Q: The target is a DUF7352 domain-containing protein from unclassified Caudoviricetes: MITIWKYTVPVTDSTGFIVKDAKLICVLSAALTPNTDPRKHEIDIWVVVDRSQITEPLTVPIEIRGTGNPLFEVGDFIGTVRDGDFLVWHVFTGADFKGWKVANYG

The starting minibinder is: MRKKREIIFLLFGIENVDELIKKLKKKARELVKPDDEVHVIALSPDQDLSDLGIDPKEANVYMMRIEDGEISIGGVRYTEESALKLAEEFLKN

This is the structural model for those sequences.
Amino acid sequence: MITIWKYTVPVTDSTGFIVKDAKLICVLSAALTPNTDPRKHEIDIWVVVDRSQITEPLTVPIEIRGTGNPLFEVGDFIGTVRDGDFLVWHVFTGADFKGWKVANYG
Amino acid sequence: MRKKREIIFLLFGIENVDELIKKLKKKARELVKPDDEVHVIALSPDQDLSDLGIDPKEANVYMMRIEDGEISIGGVRYTEESALKLAEEFLKN
């Protein structure tokens, strides 16, 4: 069964999540995680998974960069997220995690 | 049929974690095999990884090794010394 899962990551330079109990098909999008604490900075990331295929746990590395920061060691671009009035985060997969932003609806 | 060995450091709730990530990446590169895949990432404590033996209340630096479908995990409460020692112990065996 093909479905969409959500993962929440902290806003740090190198972060990520682990996909288990399904096969990762693709990475969809990112958005700021709603939070009542304005000092808590998190990003939601949505993925497409196939629950009919169970593989070993897969680490999905995520790299987050502010506007104007050097852009090294990044993979596929996921999206740009506004965090209040003054902060903007650009979200990527890790450098060795490419080819996952293509929309494959298999 | 054989996959590369994966080495993943999982870091939970560590202040100013970016400097630790840089140090752990450097240490891992000194100890891993050339074909190893290495990740050092900060995670949300809200992701439930208890079925892998990961509990952020018990330890906040974990190292996971995945090799030929076999998963090995060790964890420590963070100090810079304990995190680097965990890396040495896990990567040498």

A: Every structure and effect described here comes from computational prediction, and none from measurement.

Q: Is binding gained or reduced with the binder mutation K25->S?

A: Sharply reduced, the prediction says. K25, on the binder's first helix, hydrogen-bonds to target S14. Serine is probably too short to reach the target from there, and the variant has no reliable placement.

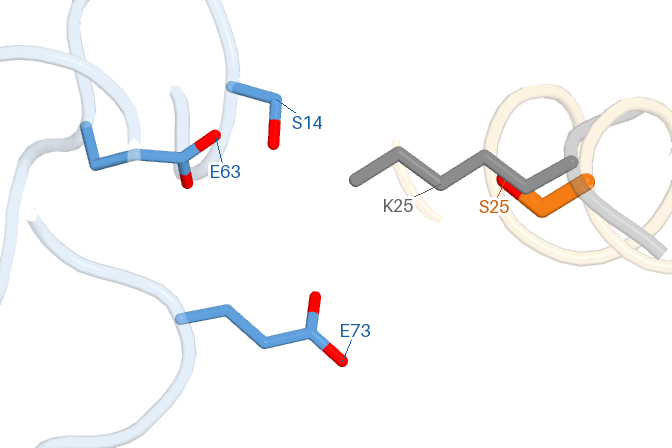
K25->S overlaid on the parent's pose near target S14, E63 and E73, with the old side chain gray, the new one orange and target residues blue. Here and below, any dashes link polar atoms that lie close in one sampled model; some don't hold up in repeat predictions, and the text doesn't count them.

Q: Is the variant with E6->I and K25->A likely to gain or lose affinity?

A: Likely to lose a great deal, with no dependable complex predicted. Binder E6, on the first strand, has no stable contact to give up, so suspicion falls on shortening K25 again, though the mutations aren't separated.

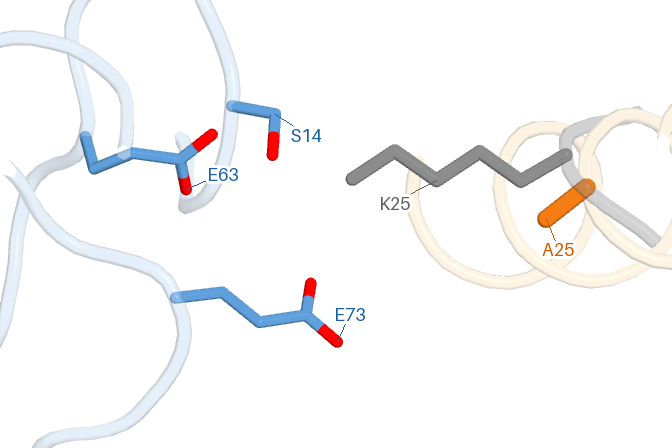
K25->A overlaid on the parent's pose, with target S14, E63 and E73.

Q: Rate S44->L: helps, hurts, or neutral?

A: Neutral in this prediction, so it isn't kept. The binder's loop serine only grazes target T8, P10 and E42, while leucine rests against these and V9. However, binder A42 loses its backbone hydrogen bond to target G16, which may offset the added packing.

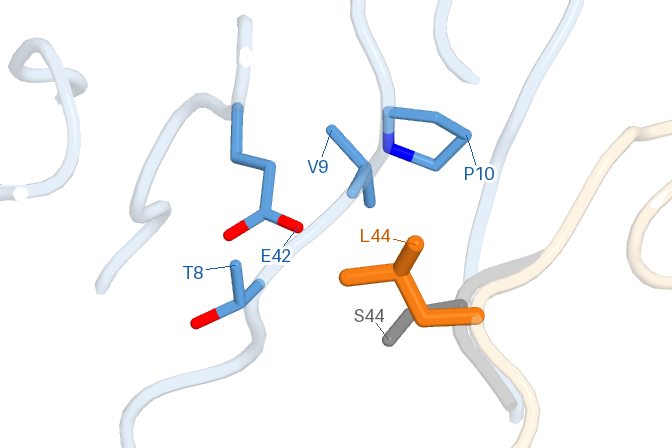
S44->L beside target T8, V9, P10 and E42.

Q: How does binding shift, if at all, with D48->R and D51->P?

A: Predicted binding shifts far downward, leaving no clear docking position. In the binder's loop, D48 brushes target K20 and D51 forms a salt bridge with it. Proline removes that charge pair and constrains the backbone, while arginine brings positive charge near the lysine. Either could be responsible.

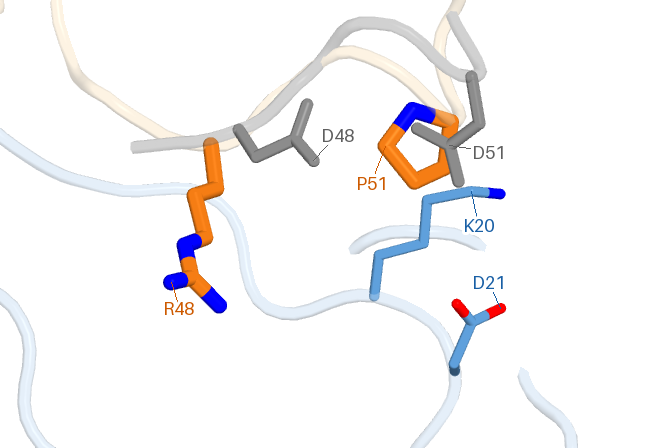
D48->R and D51->P with target K20 and D21.

Q: Is binding gained or reduced with E6->Q and K25->Q?

A: Reduced, as modelled. Binder position 6 makes no lasting contact either way. Glutamine at 25 just reaches target S14, without lysine's hydrogen bond. A long polar side chain may be a partial substitute, which would explain a milder loss than in the serine and alanine variants.

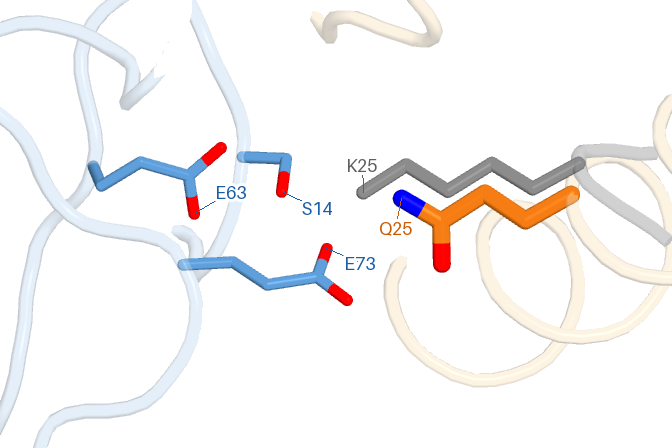
K25->Q with target S14, E63 and E73.

Q: Assess whether the Q47->L variant is likely to gain or lose affinity.

A: It is predicted to lose heavily. Binder Q47, in a loop, lies against target Y7 and hydrogen-bonds to the backbone of target I18. Leucine is similar in size, but its side chain cannot make that bond. No convincing complex emerges, suggesting that the amide helps anchor the loop.

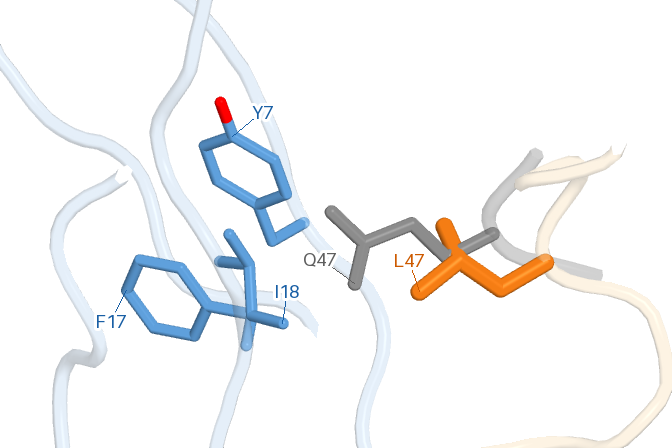
Q47->L overlaid on the parent's pose, with target Y7, F17 and I18.

Q: Do D48->S and I71->E together help, hurt, or make no difference?

A: They hurt badly in the prediction, and the binder's placement becomes uncertain. I71, on its fourth strand, sits against target P57, and a charged glutamate is plausibly a poor partner for that nonpolar ring. Losing the binder's D48 charge near target K20 may contribute too.

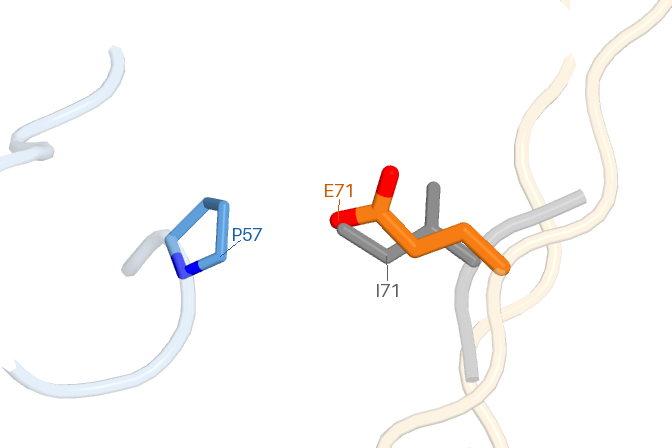
I71->E overlaid on the parent's pose, with target P57.

Q: Can you tell me how binding shifts with I8->T and D18->H?

A: It shifts upward in the model, and this variant becomes the parent sequence. On the binder's first strand, threonine keeps isoleucine's packing against target T59 and adds a hydrogen bond to it. On the first helix, D18 bonds to the backbone of target D13 but puts two negative charges close together; histidine hydrogen-bonds to D13 without that repulsion. Either mutation could explain the gain, which comes despite lost packing on target T12 and a lost backbone bond to target G16.

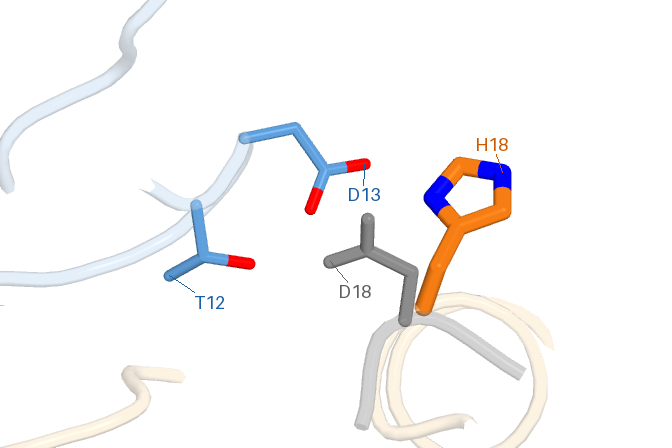
D18->H with target T12 and D13.

Q: Is binding gained or reduced with K4->H and L52->M?

A: Neither; predicted binding is about the same, so the parent stays. Binder loop position 4 has no persistent contact in either form. Methionine at 52 keeps leucine's contact with target P57 and adds target K20, but binder D51 stops packing against that lysine, perhaps an even trade.

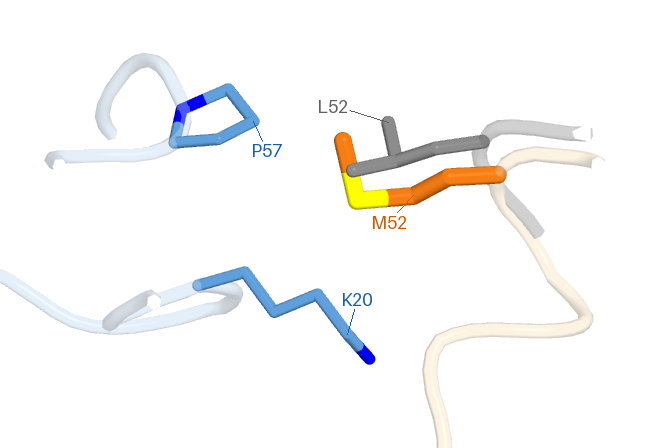
L52->M with target K20 and P57.

Q: Is a variant carrying V17->P and D51->L likely to gain or lose affinity?

A: A large loss is expected. Binder position 17 skims target T12 before and after, though proline could disturb its helix. Leucine at 51 gives up both the salt bridge and the packing with target K20. New hydrogen bonds elsewhere don't compensate, which hints again that this charge pair matters.

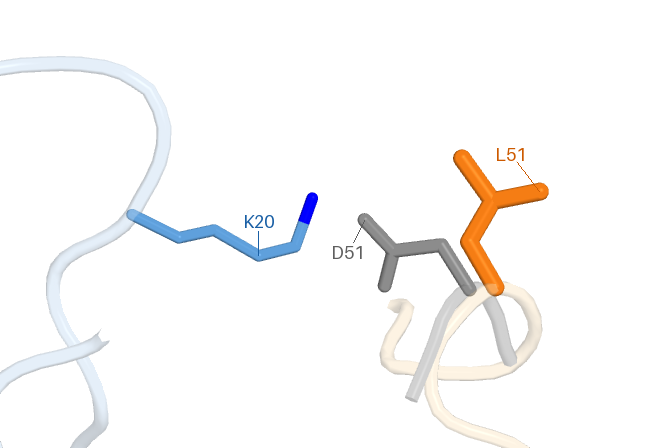
D51->L with target K20.

Q: Rate K4->R with I21->V: helps, hurts, or neutral?

A: Neutral by prediction, and neither is retained. Arginine at binder position 4 finds no regular partner, just like lysine. The smaller valine on the first helix loosens the contact with target S14, while the backbone of binder G69 gains a hydrogen bond to target E56.

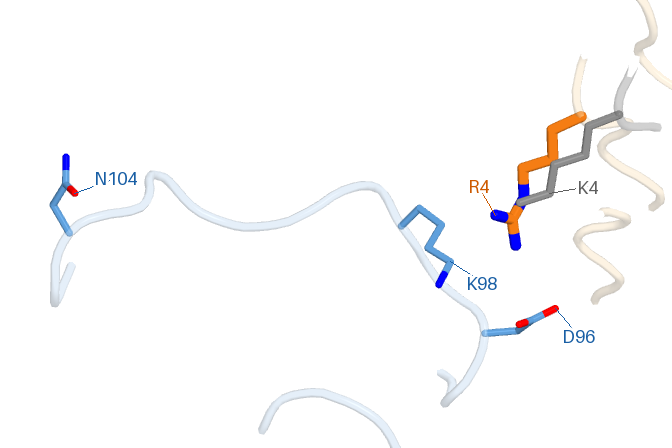
K4->R with target D96, K98 and N104.

Q: How does binding shift, if at all, with I41->L and L52->Q?

A: Computed binding shifts steeply downward. On the binder's second strand, leucine meets the same target residues as isoleucine: T15, G16 and P61. Glutamine at 52 trades firm contact with target P57 for glancing contacts with P57 and K20. Binder Q47 and L49 also lose their packing on target Y7 and K20, respectively. The loop seems to loosen, though either mutation might cause that.

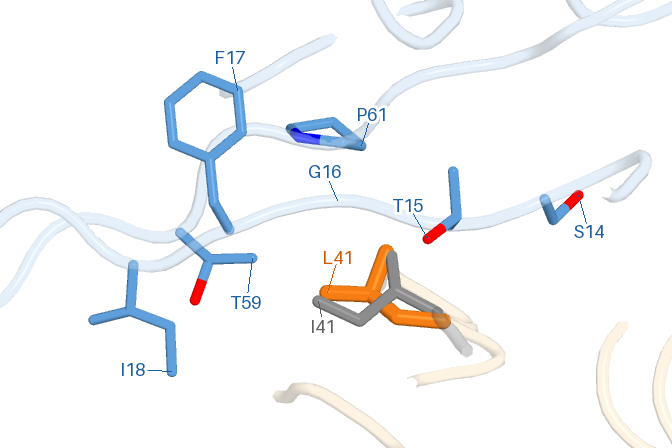
I41->L with target S14 through I18, T59 and P61.

Q: Is binding gained or reduced with S44->L on the current parent sequence?

A: Gained, according to the prediction, and the mutation is carried forward. Leucine again replaces serine's light touch with packing against target T8, V9, P10 and E42, and binder G69 bonds to target E56. This parent already lacks the backbone bond to target G16, so leucine may now bring its benefit without the earlier cost.

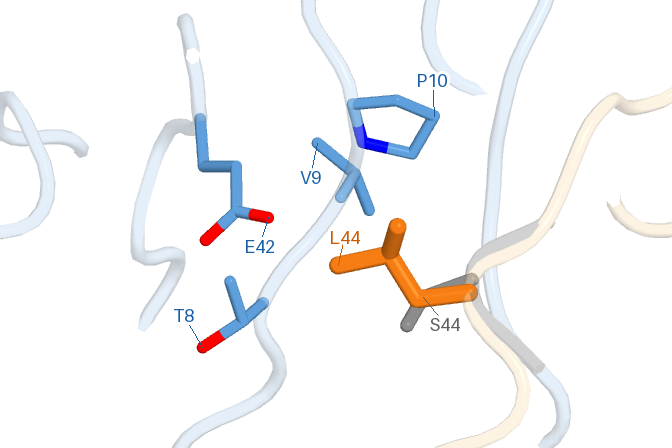
S44->L among target T8, V9, P10 and E42.

Q: Assess the variant with H18->D and V40->I: is it likely to gain or lose affinity?

A: Likely neither; modelled affinity holds, and the parent stays. Binder position 40, on the second strand, only grazes target S14 either way. Aspartate at 18 loses the hydrogen bond to target D13 and restores the like-charge pairing, while binder K25 loses its bond to target S14 and a salt bridge to target E63. The contacts don't explain why this costs so little, but they caution against treating H18 or those K25 bonds as essential.

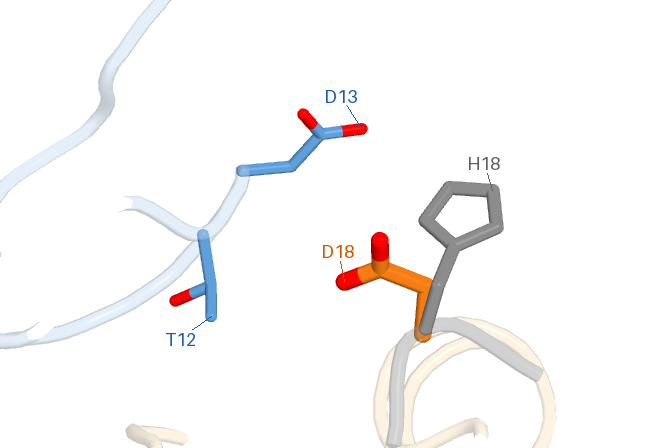
H18->D with target T12 and D13.

Q: How would you rate H39->R with A42->V: helpful, harmful, or neutral?

A: Harmful to predicted binding. Both sit on the binder's second strand. Arginine keeps the packing on target T59 and P61 and adds a salt bridge to target D96, while valine preserves alanine's contacts with target T12, S14 and T15. Yet binder H18 loses its bond to target D13, and binder I21 and K25 lose their hold on target S14. Added bulk on the strand may displace the helix.

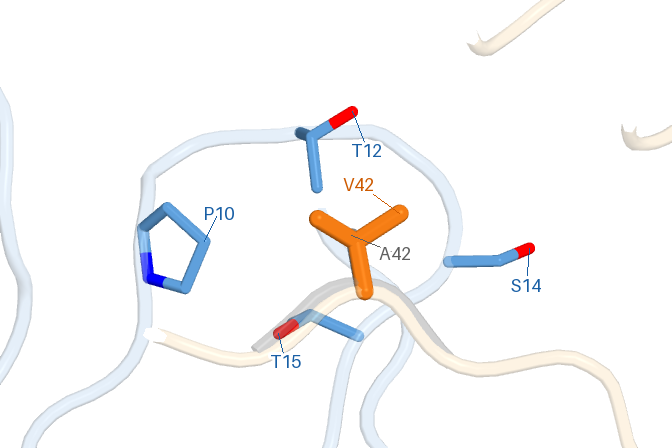
A42->V with target P10, T12, S14 and T15.

Q: Could you tell me how binding shifts with L10->R and D48->P?

A: It is expected to shift far downward, with no trustworthy bound arrangement. Binder L10, on the first strand, lies against target I18, a hydrophobic neighbor ill suited to arginine. Binder D48 makes a backbone hydrogen bond to target K20 in this parent, which proline could disrupt by reshaping the loop. Their separate effects are unknown.

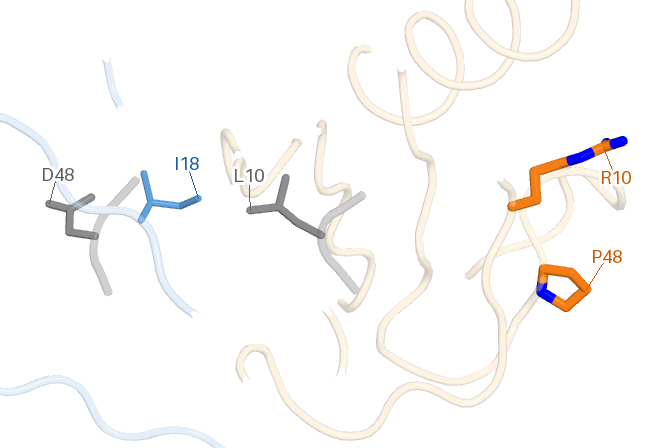
L10->R and D48->P overlaid on the parent's pose, with target I18.

Q: Is binding gained or reduced with I41->A and Q47->F?

A: Greatly reduced in the model, which finds no settled pose. Alanine probably cannot cover target T15, G16 and P61 as isoleucine does. Phenylalanine, like leucine earlier, lacks the amide that bonds binder Q47 to the backbone of target I18. Both changes may contribute.

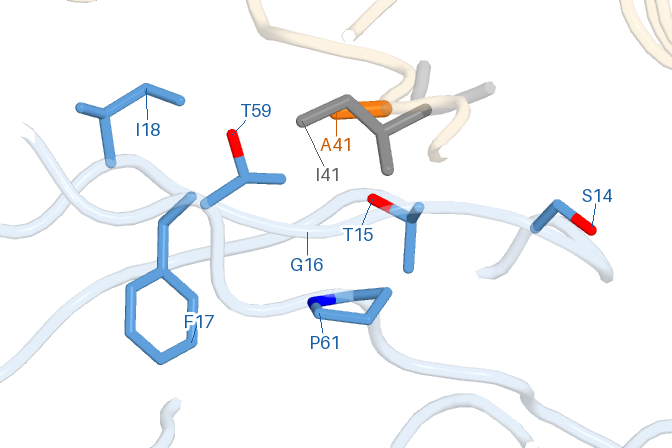
I41->A overlaid on the parent's pose, with target S14 through I18, T59 and P61.

Q: Is the variant with M1->G and A42->D likely to gain or lose affinity?

A: Likely to gain, the prediction says, and both mutations are kept. The binder's first residue has no sustained contact either way. Aspartate at 42 retains alanine's backbone bonds to target S14 and T15 and its packing on T12, then adds contact with target P10 and a hydrogen bond to T12, although binder I41 slips off target P61. The new polar contact is the likelier cause, but no variant isolates it.

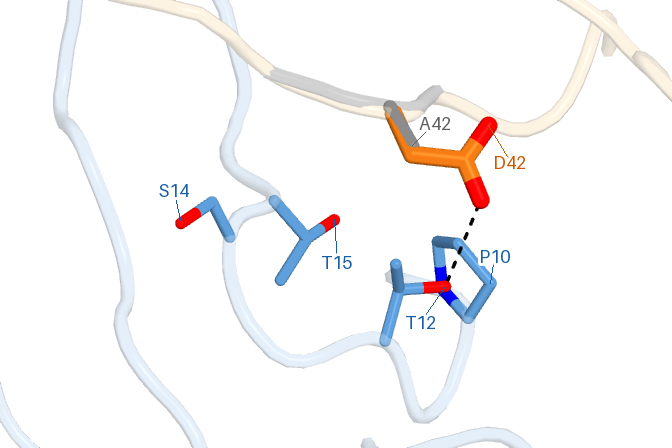
A42->D with target P10, T12, S14 and T15.

Q: Which design comes out best overall?

A: The one carrying M1->G, I8->T, D18->H, A42->D and S44->L. It is predicted to bind far better than the starting design, with a confidently modelled interface. Its sequence is: GRKKREITFLLFGIENVHELIKKLKKKARELVKPDDEVHVIDLLPDQDLSDLGIDPKEANVYMMRIEDGEISIGGVRYTEESALKLAEEFLKN

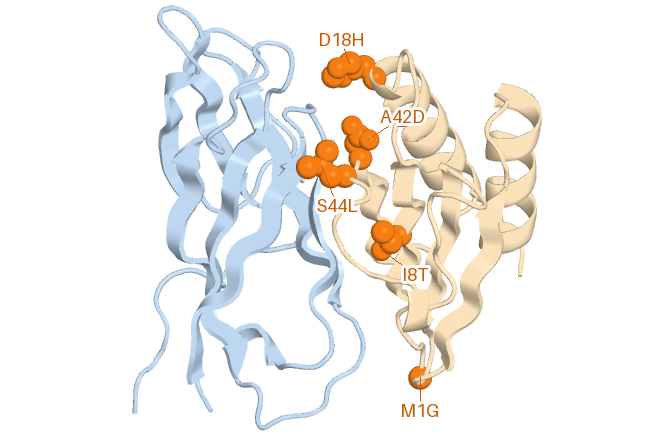
The whole final complex, with the target pale blue, the binder pale orange and side chains that differ from the start as orange spheres.

Q: What does this target want from a binder?

A: The predictions favor a binder strand lying along target S14 to G16, with backbone hydrogen bonds from position 42 and isoleucine packing at 41. They favor leucine at binder 44 against target T8 to P10, though its benefit depends on the surrounding sequence. Small polar side chains that bond to target threonines appear in improved variants: binder T8 with target T59, and binder D42 with target T12.

They also favor keeping the binder's Q47 amide at the backbone of target I18, an acidic D51 beside target K20, the long K25 near target S14 and E63, and hydrophobic L10, L52 and I71 against target I18 and P57. Much of that rests on paired mutations, so individual roles remain inferences. The changes to avoid, on these predictions, are shortening binder K25, making 47 or 51 nonpolar, putting charge on the hydrophobic contacts, adding proline to the loop facing target K20, and enlarging 39 and 42 together.